The target is the bacterial cell division protein ZapA.

Target sequence: MCIKTSLNIIEEKLIGENSIPIKIHVGSGVDEDDYLLLRKAILHAIEYYQDKKEVPKKLALAFVNISNYFFISKDSPYSEKEMIMIENIGNELSELGEKLFS

Starting binder sequence: SEKEEEFRRIIEKIKEILPLILKLIEFIKSNGDDDVVPRNDEFKELISLIFKELRELKELIKKAGGNSEELKKAKKEFFDEVIEALR

A model of the two together, with the target as the first chain:
């Protein structure tokens, strides 16, 4: 139950049509509470999977997705403060992804 | 010019990273019909290499500042190819 909930949050907030990367891409900004919820779910997944030899396919694909939205696409018109926040989120997501799959 | 060389280097890096990401996607999708992918040495090494390269790319983009039509095209091609591969 708990890990299933965390995986559902990750799918919703990292991949889904109303995910954080999509909202950033279309110019809708970042909801800090959404990111904190996503971060908490990812930290739980890191703990849960750290001694497993397999990870869910959807989870692995979710982290591939961040390359497009945080490392390549930078054309959205955000303020300096918003751009710093987005950059920090991208940096943290890549760090968490490496921890999850290493 | 120095700015043109910076953009050229960024475009080159984008073109180097794209095949790595496509290889990772293929690895994830091809390793079984189950809902899982193995965390073997090949998977771990590819993940680590990709994120290392992405961090370097981000630093290049940040340092260069700005854009060009060629760079915009390379970013769009990367974006579209990754999206298609994820389908």
């Amino acid at each position: 139950m708990c890990i299933k909930t965390s995986l559902n949050i990750i799918e919703e907030k990292l991949i889904g049509e109303n995910s954080i990367p999509i909202k950033i891409h279309v110019g809708s900004g970042v909801d800090e509470d959404d990111y904190l919820l996503l971060r908490k779910a990812i930290l739980h997944a890191i703990e849960y999977y750290q001694d497993k030899k397999e990870v869910p396919k959807k989870l692995a694909l979710a982290f591939v997705n961040i390359s497009n939205y945080f490392f390549i696409s930078k054309d959205s018109p955000y303020s300096e403060k918003e751009m710093i926040m987005i950059e920090n989120i991208g940096n943290e997501l890549s760090e968490l992804g490496e921890k999850l799959f290493s | 010019s120095e700015k043109e060389e910076e953009f050229r280097r960024i475009i080159e890096k984008i073109k180097e990273i794209l095949p790595l990401i496509l290889k990772l996607i293929e690895f994830i999708k091809s390793n079984g019909d189950d809902d899982v992918v193995p965390r073997n040495d090949e998977f771990k090494e590819l993940i680590s290499l990709i994120f290392k390269e992405l961090r370097e790319l981000k630093e290049l983009i940040k340092k260069a500042g700005g854009n060009s039509e060629e760079l915009k095209k390379a970013k769009k091609e990367f974006f579209d190819e990754v999206i298609e591969a994820l389908r």

All structures here are modeled, so every effect on binding is a prediction rather than a measurement.

## Candidate 1: L54K

In the binder's second helix, L54 rests against target S67 and F71. Mutation L54K is predicted to weaken binding, and the starting sequence remains the working design. Lysine still reaches S67 but loses F71, as does binder K58, although other binder residues move onto that ring. A charged group probably suits this aromatic surface less well than leucine does.

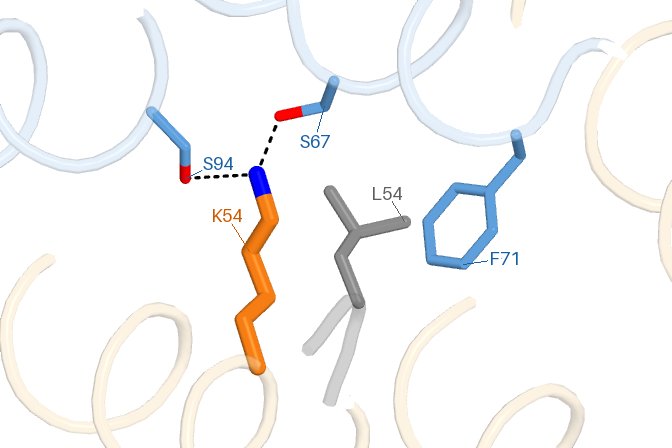
L54K near target S67, F71 and S94, with the old side chain in gray, the new one in orange and target residues in blue. The close-ups each come from a single predicted structure, whose polar contacts are dashed; the text follows the consensus of the predictions, so the two can differ.

## Candidate 2: F79N

F79, in the binder's third helix, lies against target H25, N68 and Y69 and hydrogen-bonds to N68 through its backbone. The model predicts that F79N impairs binding. Asparagine touches only N68 and lacks the hydrogen bond, suggesting that a small polar side chain cannot replace the ring's broad contact.

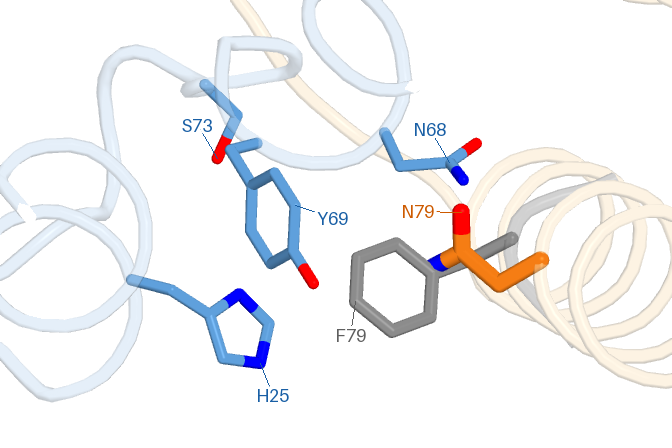
F79N with target H25, N68, Y69 and S73.

## Candidate 3: K58R

Binder K58, in the second helix, leans on target F71 and hydrogen-bonds to N91. K58R is predicted to leave binding essentially unchanged and is not adopted. Arginine preserves these interactions and also engages target E87 through packing, a salt bridge and a hydrogen bond to its backbone. Either long, basic residue seems adequate, and the added contacts bring no clear benefit.

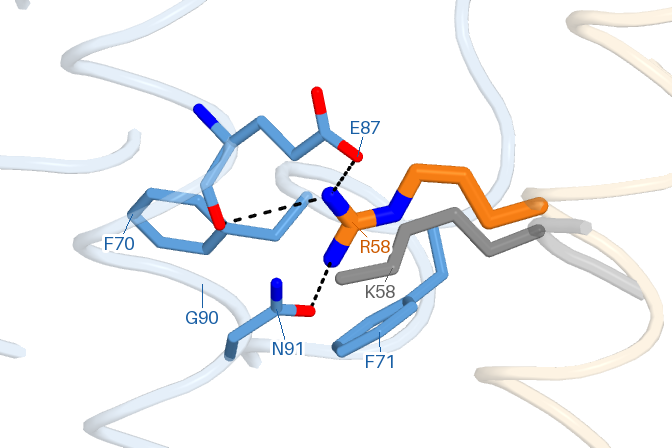
K58R with target F70, F71, E87, G90 and N91.

## Candidate 4: F43Y

F43Y adds a hydroxyl to a ring in the binder's second helix that sits against target F101. Binding is predicted to weaken. Tyrosine retains the F101 contact, and binder K44 gains one, so the contacts do not explain the result. The hydroxyl may be costly to bury in a nonpolar setting.

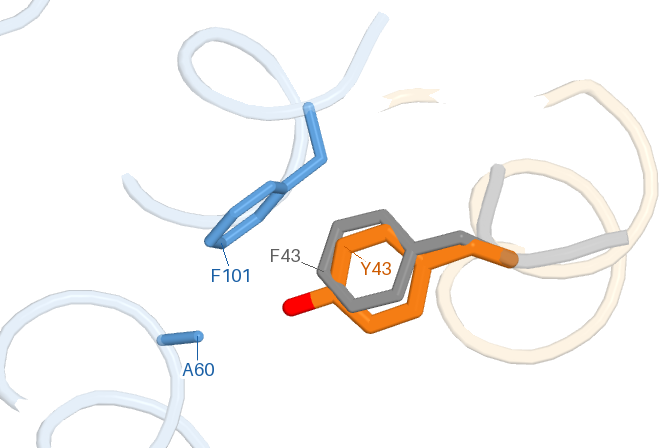
F43Y with target A60 and F101.

## Candidate 5: K75I

In the binder's third helix, K75 contacts target I72. Replacing it through K75I is predicted to impair binding. Isoleucine finds no lasting partner on the target, and binder F79 loses both its contact with Y69 and its hydrogen bond to N68. The shorter, branched side chain probably lacks the reach to meet this target loop.

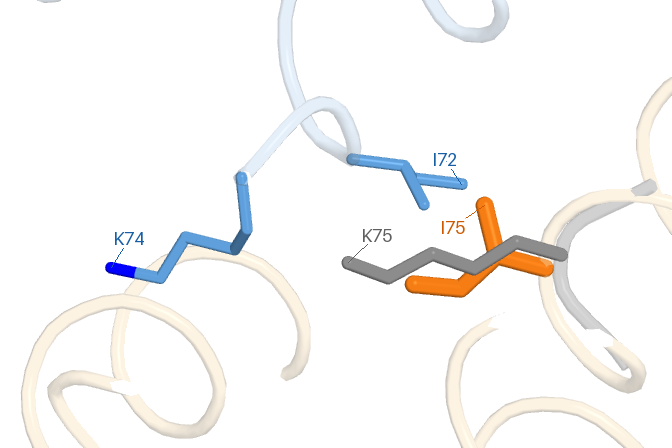
K75I with target I72 and K74.

## Candidate 6: R55A

R55A removes the side chain in the binder's second helix that forms a salt bridge with target E98. The mutation is predicted to weaken binding. Alanine makes no persistent target contact, and a new salt bridge between binder K72 and target D75 does not make up the difference. Charge pairing with E98 appears to matter.

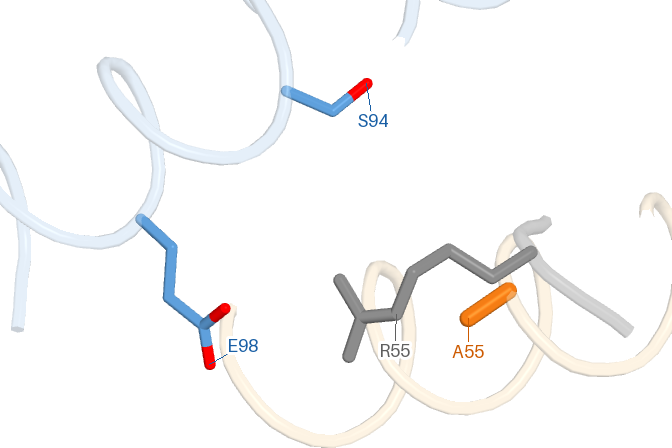
R55A with target S94 and E98.

## Candidate 7: R55V

R55V replaces the same partner of target E98 with a branched, nonpolar residue. This too is predicted to impair binding. Valine does not engage the target, and the salt bridge from binder K62 to target E87 also disappears. Both mutations at position 55 sacrifice length and positive charge, which is the likely common cause.

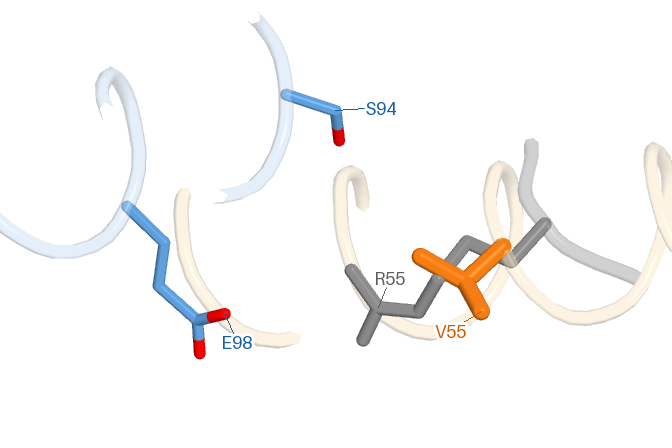
R55V with target S94 and E98.

## Candidate 8: R39M

R39 lies in the loop after the binder's short strand. It hydrogen-bonds to the backbone of target Y49, K52, L100 and S102, pairs backbone to backbone with K53, and lies along K53, E54 and V55. R39M is predicted to strengthen binding and becomes the working design.

Methionine gives up the side-chain hydrogen bonds but keeps the backbone pairing and packing, and it adds contact with target F101. The backbones of binder I28 and N31 also gain hydrogen bonds to target K57. A nonpolar chain may fit between V55 and F101 without the cost of stripping water from a charged group.

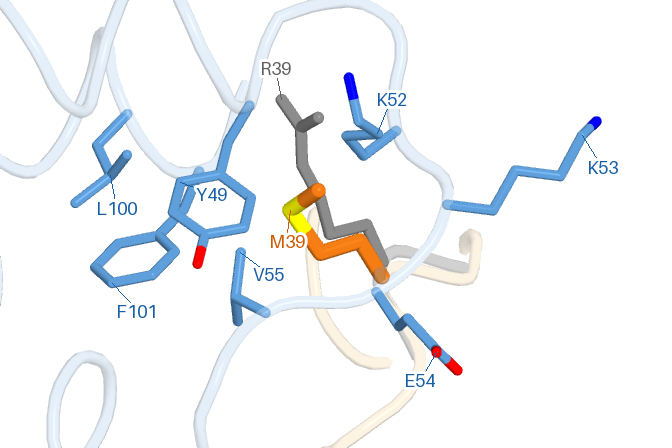
R39M with target Y49, K52, K53, E54, V55, L100 and F101.

## Candidate 9: F79S

Binder F79 still spans target H25, N68 and Y69 in the working design. With F79S, binding is predicted to weaken. Serine only grazes N68, so, like asparagine, it probably leaves too much of the patch uncovered.

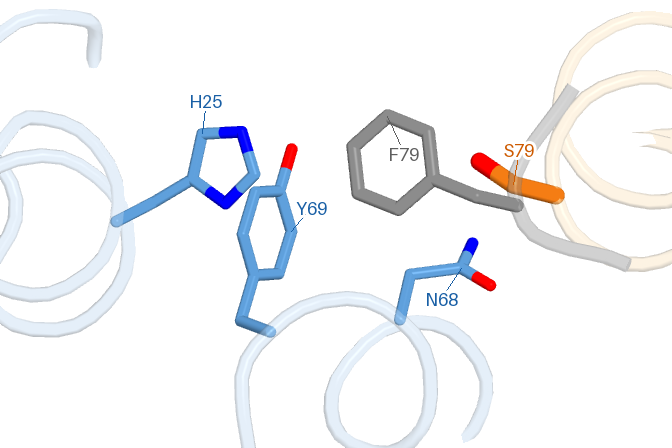
F79S with target H25, N68 and Y69.

## Candidate 10: F79Y

F79Y adds a hydroxyl to the binder ring that meets target H25, N68 and Y69. The change is predicted to impair binding. Tyrosine keeps H25 and N68 but loses Y69 and the backbone hydrogen bond. All the replacements tried here lose these same interactions, suggesting that the site depends on phenylalanine's particular shape and nonpolar character as well as its size.

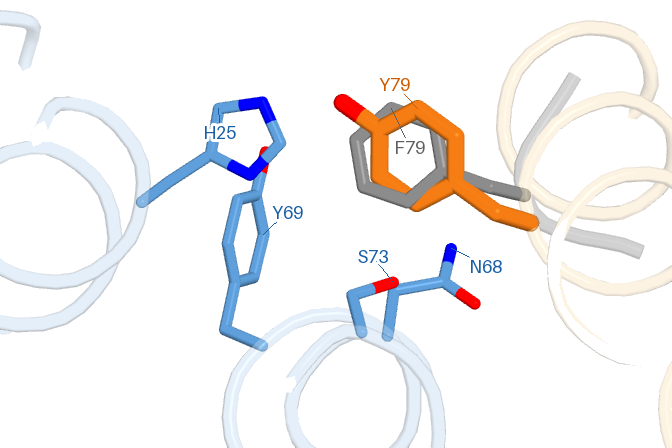
F79Y with target H25, N68, Y69 and S73.

## Candidate 11: F51R

From the binder's second helix, F51 covers target S94, G97 and E98. F51R is predicted to weaken binding. Arginine forms a salt bridge with E98 but no longer touches S94 or G97. Small target residues leave room for a flat ring, and its fit is probably worth more than another charge partner for E98.

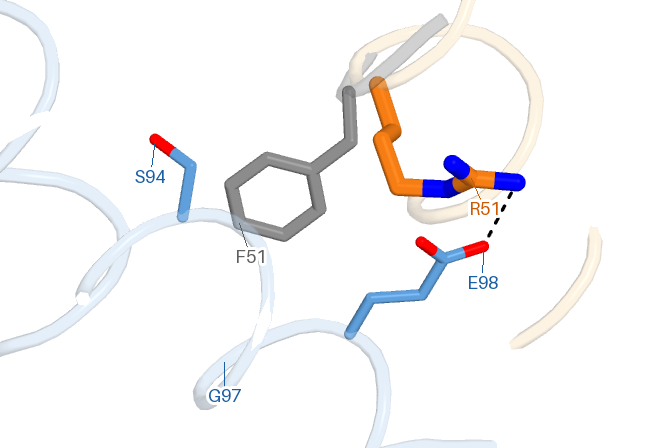
F51R with target S94, G97 and E98.

## Candidate 12: D33N

D33N neutralizes a binder loop residue whose backbone hydrogen-bonds to target K57. No appreciable change in binding is predicted, and the working design keeps aspartate. Asparagine makes the same bond, consistent with an interaction that needs no side-chain charge.

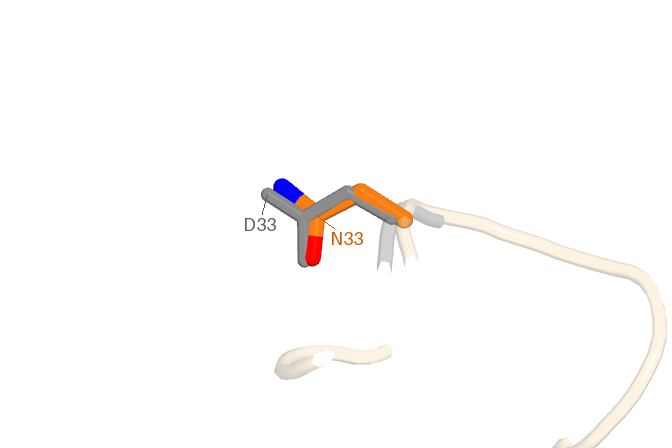
D33N, with no target residue close enough to be drawn.

## Candidate 13: M39L

Binder M39 pairs with the backbone of target K53 and nestles against K53, E54, V55 and F101. M39L is predicted to preserve binding at about the same level, so methionine stays. Leucine reproduces all of these contacts. The site seems to favor a medium-sized nonpolar side chain without requiring methionine itself.

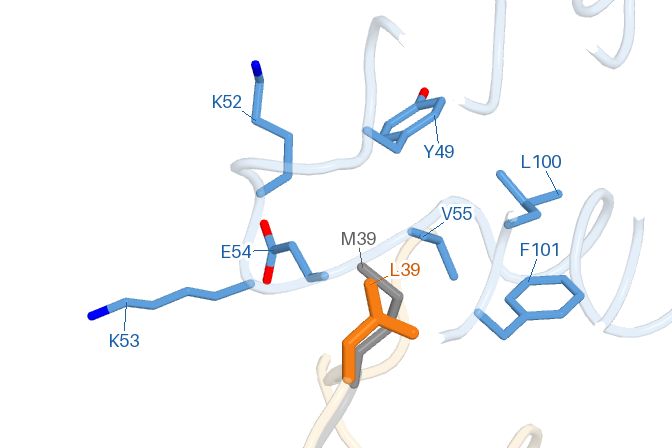
M39L with target Y49, K52, K53, E54, V55, L100 and F101.

## Candidate 14: K44N

K44, early in the binder's second helix, touches S102, the last residue of the target chain. The prediction for K44N is impaired binding. Asparagine merely brushes F101, while binder M39, F43 and F51 lose contact with target F101, A60 and S94, respectively. Lysine's length may help seat this end of the helix.

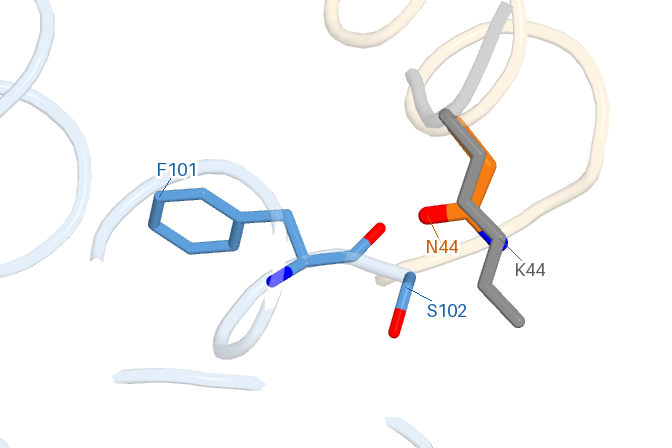
K44N with target F101 and S102.

## Candidate 15: I47F

I47, in the binder's second helix, contacts only target F101. I47F is predicted to improve binding and joins R39M in the working design. Phenylalanine keeps F101 and extends to target F63, G97 and E98, while binder F51 shifts from G97 toward I66 and F71. The larger ring probably fills space that isoleucine leaves open, with target aromatic residues flanking it and glycine providing clearance.

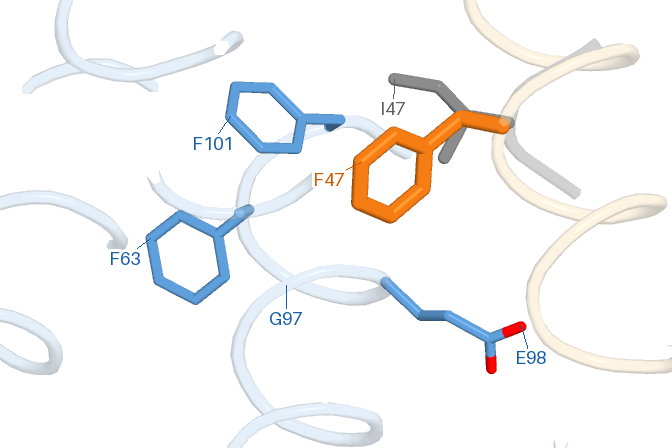
I47F with target F63, G97, E98 and F101.

## Candidate 16: K75M

Binder K75 now lies against target I72 and hydrogen-bonds to the backbone of S73. K75M is predicted to weaken binding. Methionine contacts target F71 instead, and binder F47 moves from G97 and E98 toward A60 and V64. Since both isoleucine and methionine fall short, length alone seems insufficient, and lysine's polar tip may help hold it against the loop.

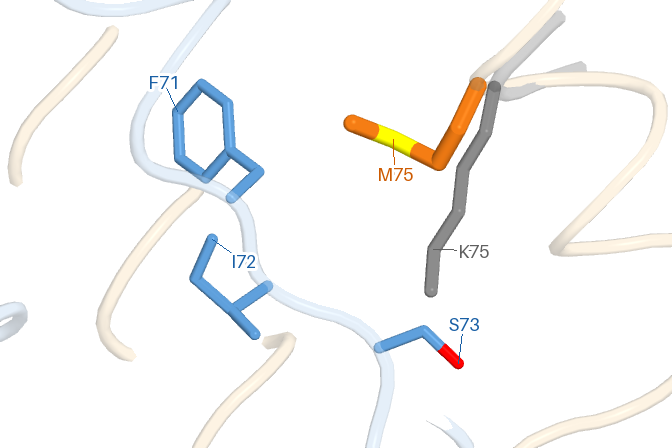
K75M with target F71, I72 and S73.

## Candidate 17: L86H

Near the end of the binder's third helix, L86 sits on target L61 and N65. Introducing L86H is predicted to impair binding. Histidine keeps both contacts and adds a hydrogen bond to the L61 backbone, but binder F47 loses target E98, and binder F51 loses I66 and F71. The polar ring may fit poorly beside L61 and disturb packing farther away.

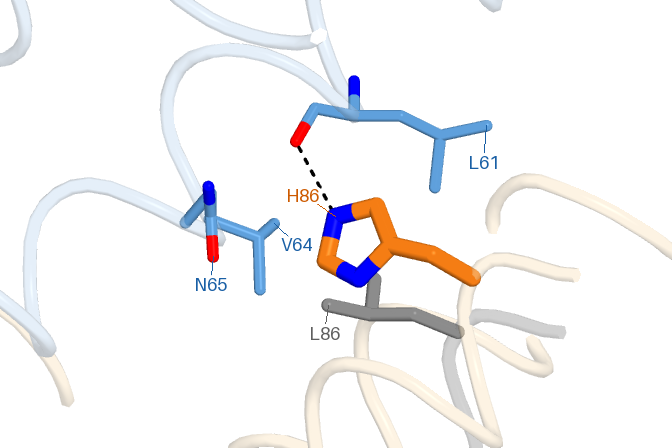
L86H with target L61, V64 and N65.

## Candidate 18: D34G

D34G removes the side chain of a binder loop residue that has only marginal contact with target K57. Predicted binding stays about the same, and the mutation is not retained. The glycine backbone hydrogen-bonds to K57, while the corresponding bonds from binder I28 and D33 vanish. The loop appears to exchange one set of K57 partners for another with no net gain.

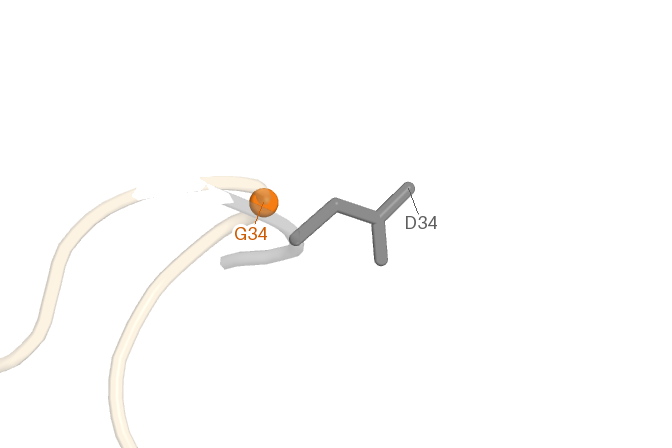
D34G, with no target residue close enough to be drawn.

## Candidate 19: G65K

G65 lies in the loop between the binder's second and third helices and has no lasting target contact. G65K is predicted to have little effect on binding and is not carried forward. Lysine also stays clear of the target, which probably explains the indifference.

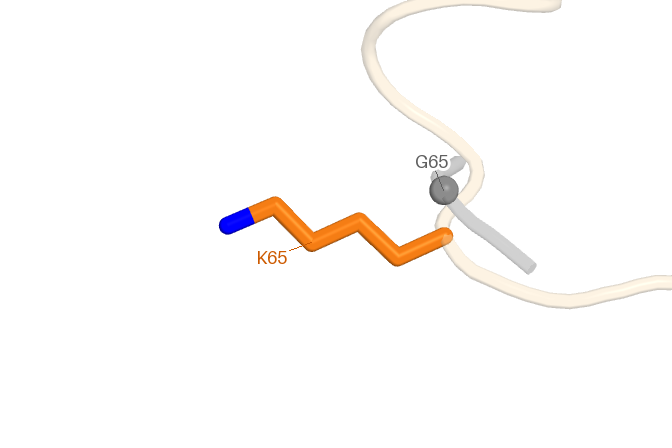
G65K, with no target residue close enough to be drawn.

## Final design

The best design carries R39M and I47F. It is predicted to bind far more strongly than the starting design, and its interface is modeled with confidence.

Final binder sequence: SEKEEEFRRIIEKIKEILPLILKLIEFIKSNGDDDVVPMNDEFKELFSLIFKELRELKELIKKAGGNSEELKKAKKEFFDEVIEALR

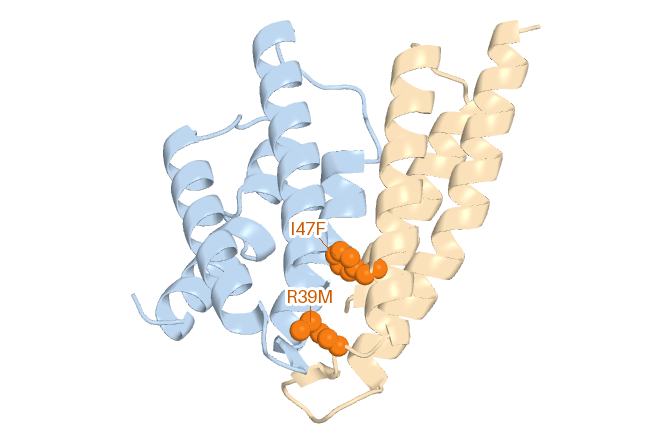
The final complex, with the target in pale blue, the binder in pale orange and the side chains that differ from the start as orange spheres.

## What the predictions favor against ZapA

The predictions favor nonpolar coverage around target F101: methionine or leucine at binder position 39, and phenylalanine at 43 and at 47, where the ring also reaches target F63 and G97. Binder F51 and L54 continue this surface across target I66, S67, F71 and S94. On the third helix, phenylalanine is preferred at 79, against target H25, N68 and Y69, and leucine at 86, against target L61 and N65.

Long, basic side chains are favored around this core. Binder R55 pairs with target E98, lysine or arginine at 58 meets target F71 and N91, K44 reaches target S102, and K75 meets target I72 and S73. The binder's strand and adjoining loops supply backbone hydrogen bonds to target K53, V55 and K57. The mutations tried at binder positions 33, 34 and 65 make little predicted difference.

The predictions argue against putting polar or charged groups at the nonpolar positions, even a single hydroxyl on F43 or F79, and against replacing K44, R55 or K75 with shorter or neutral residues. An added salt bridge or hydrogen bond does not by itself improve predicted binding, particularly when close packing is lost with it.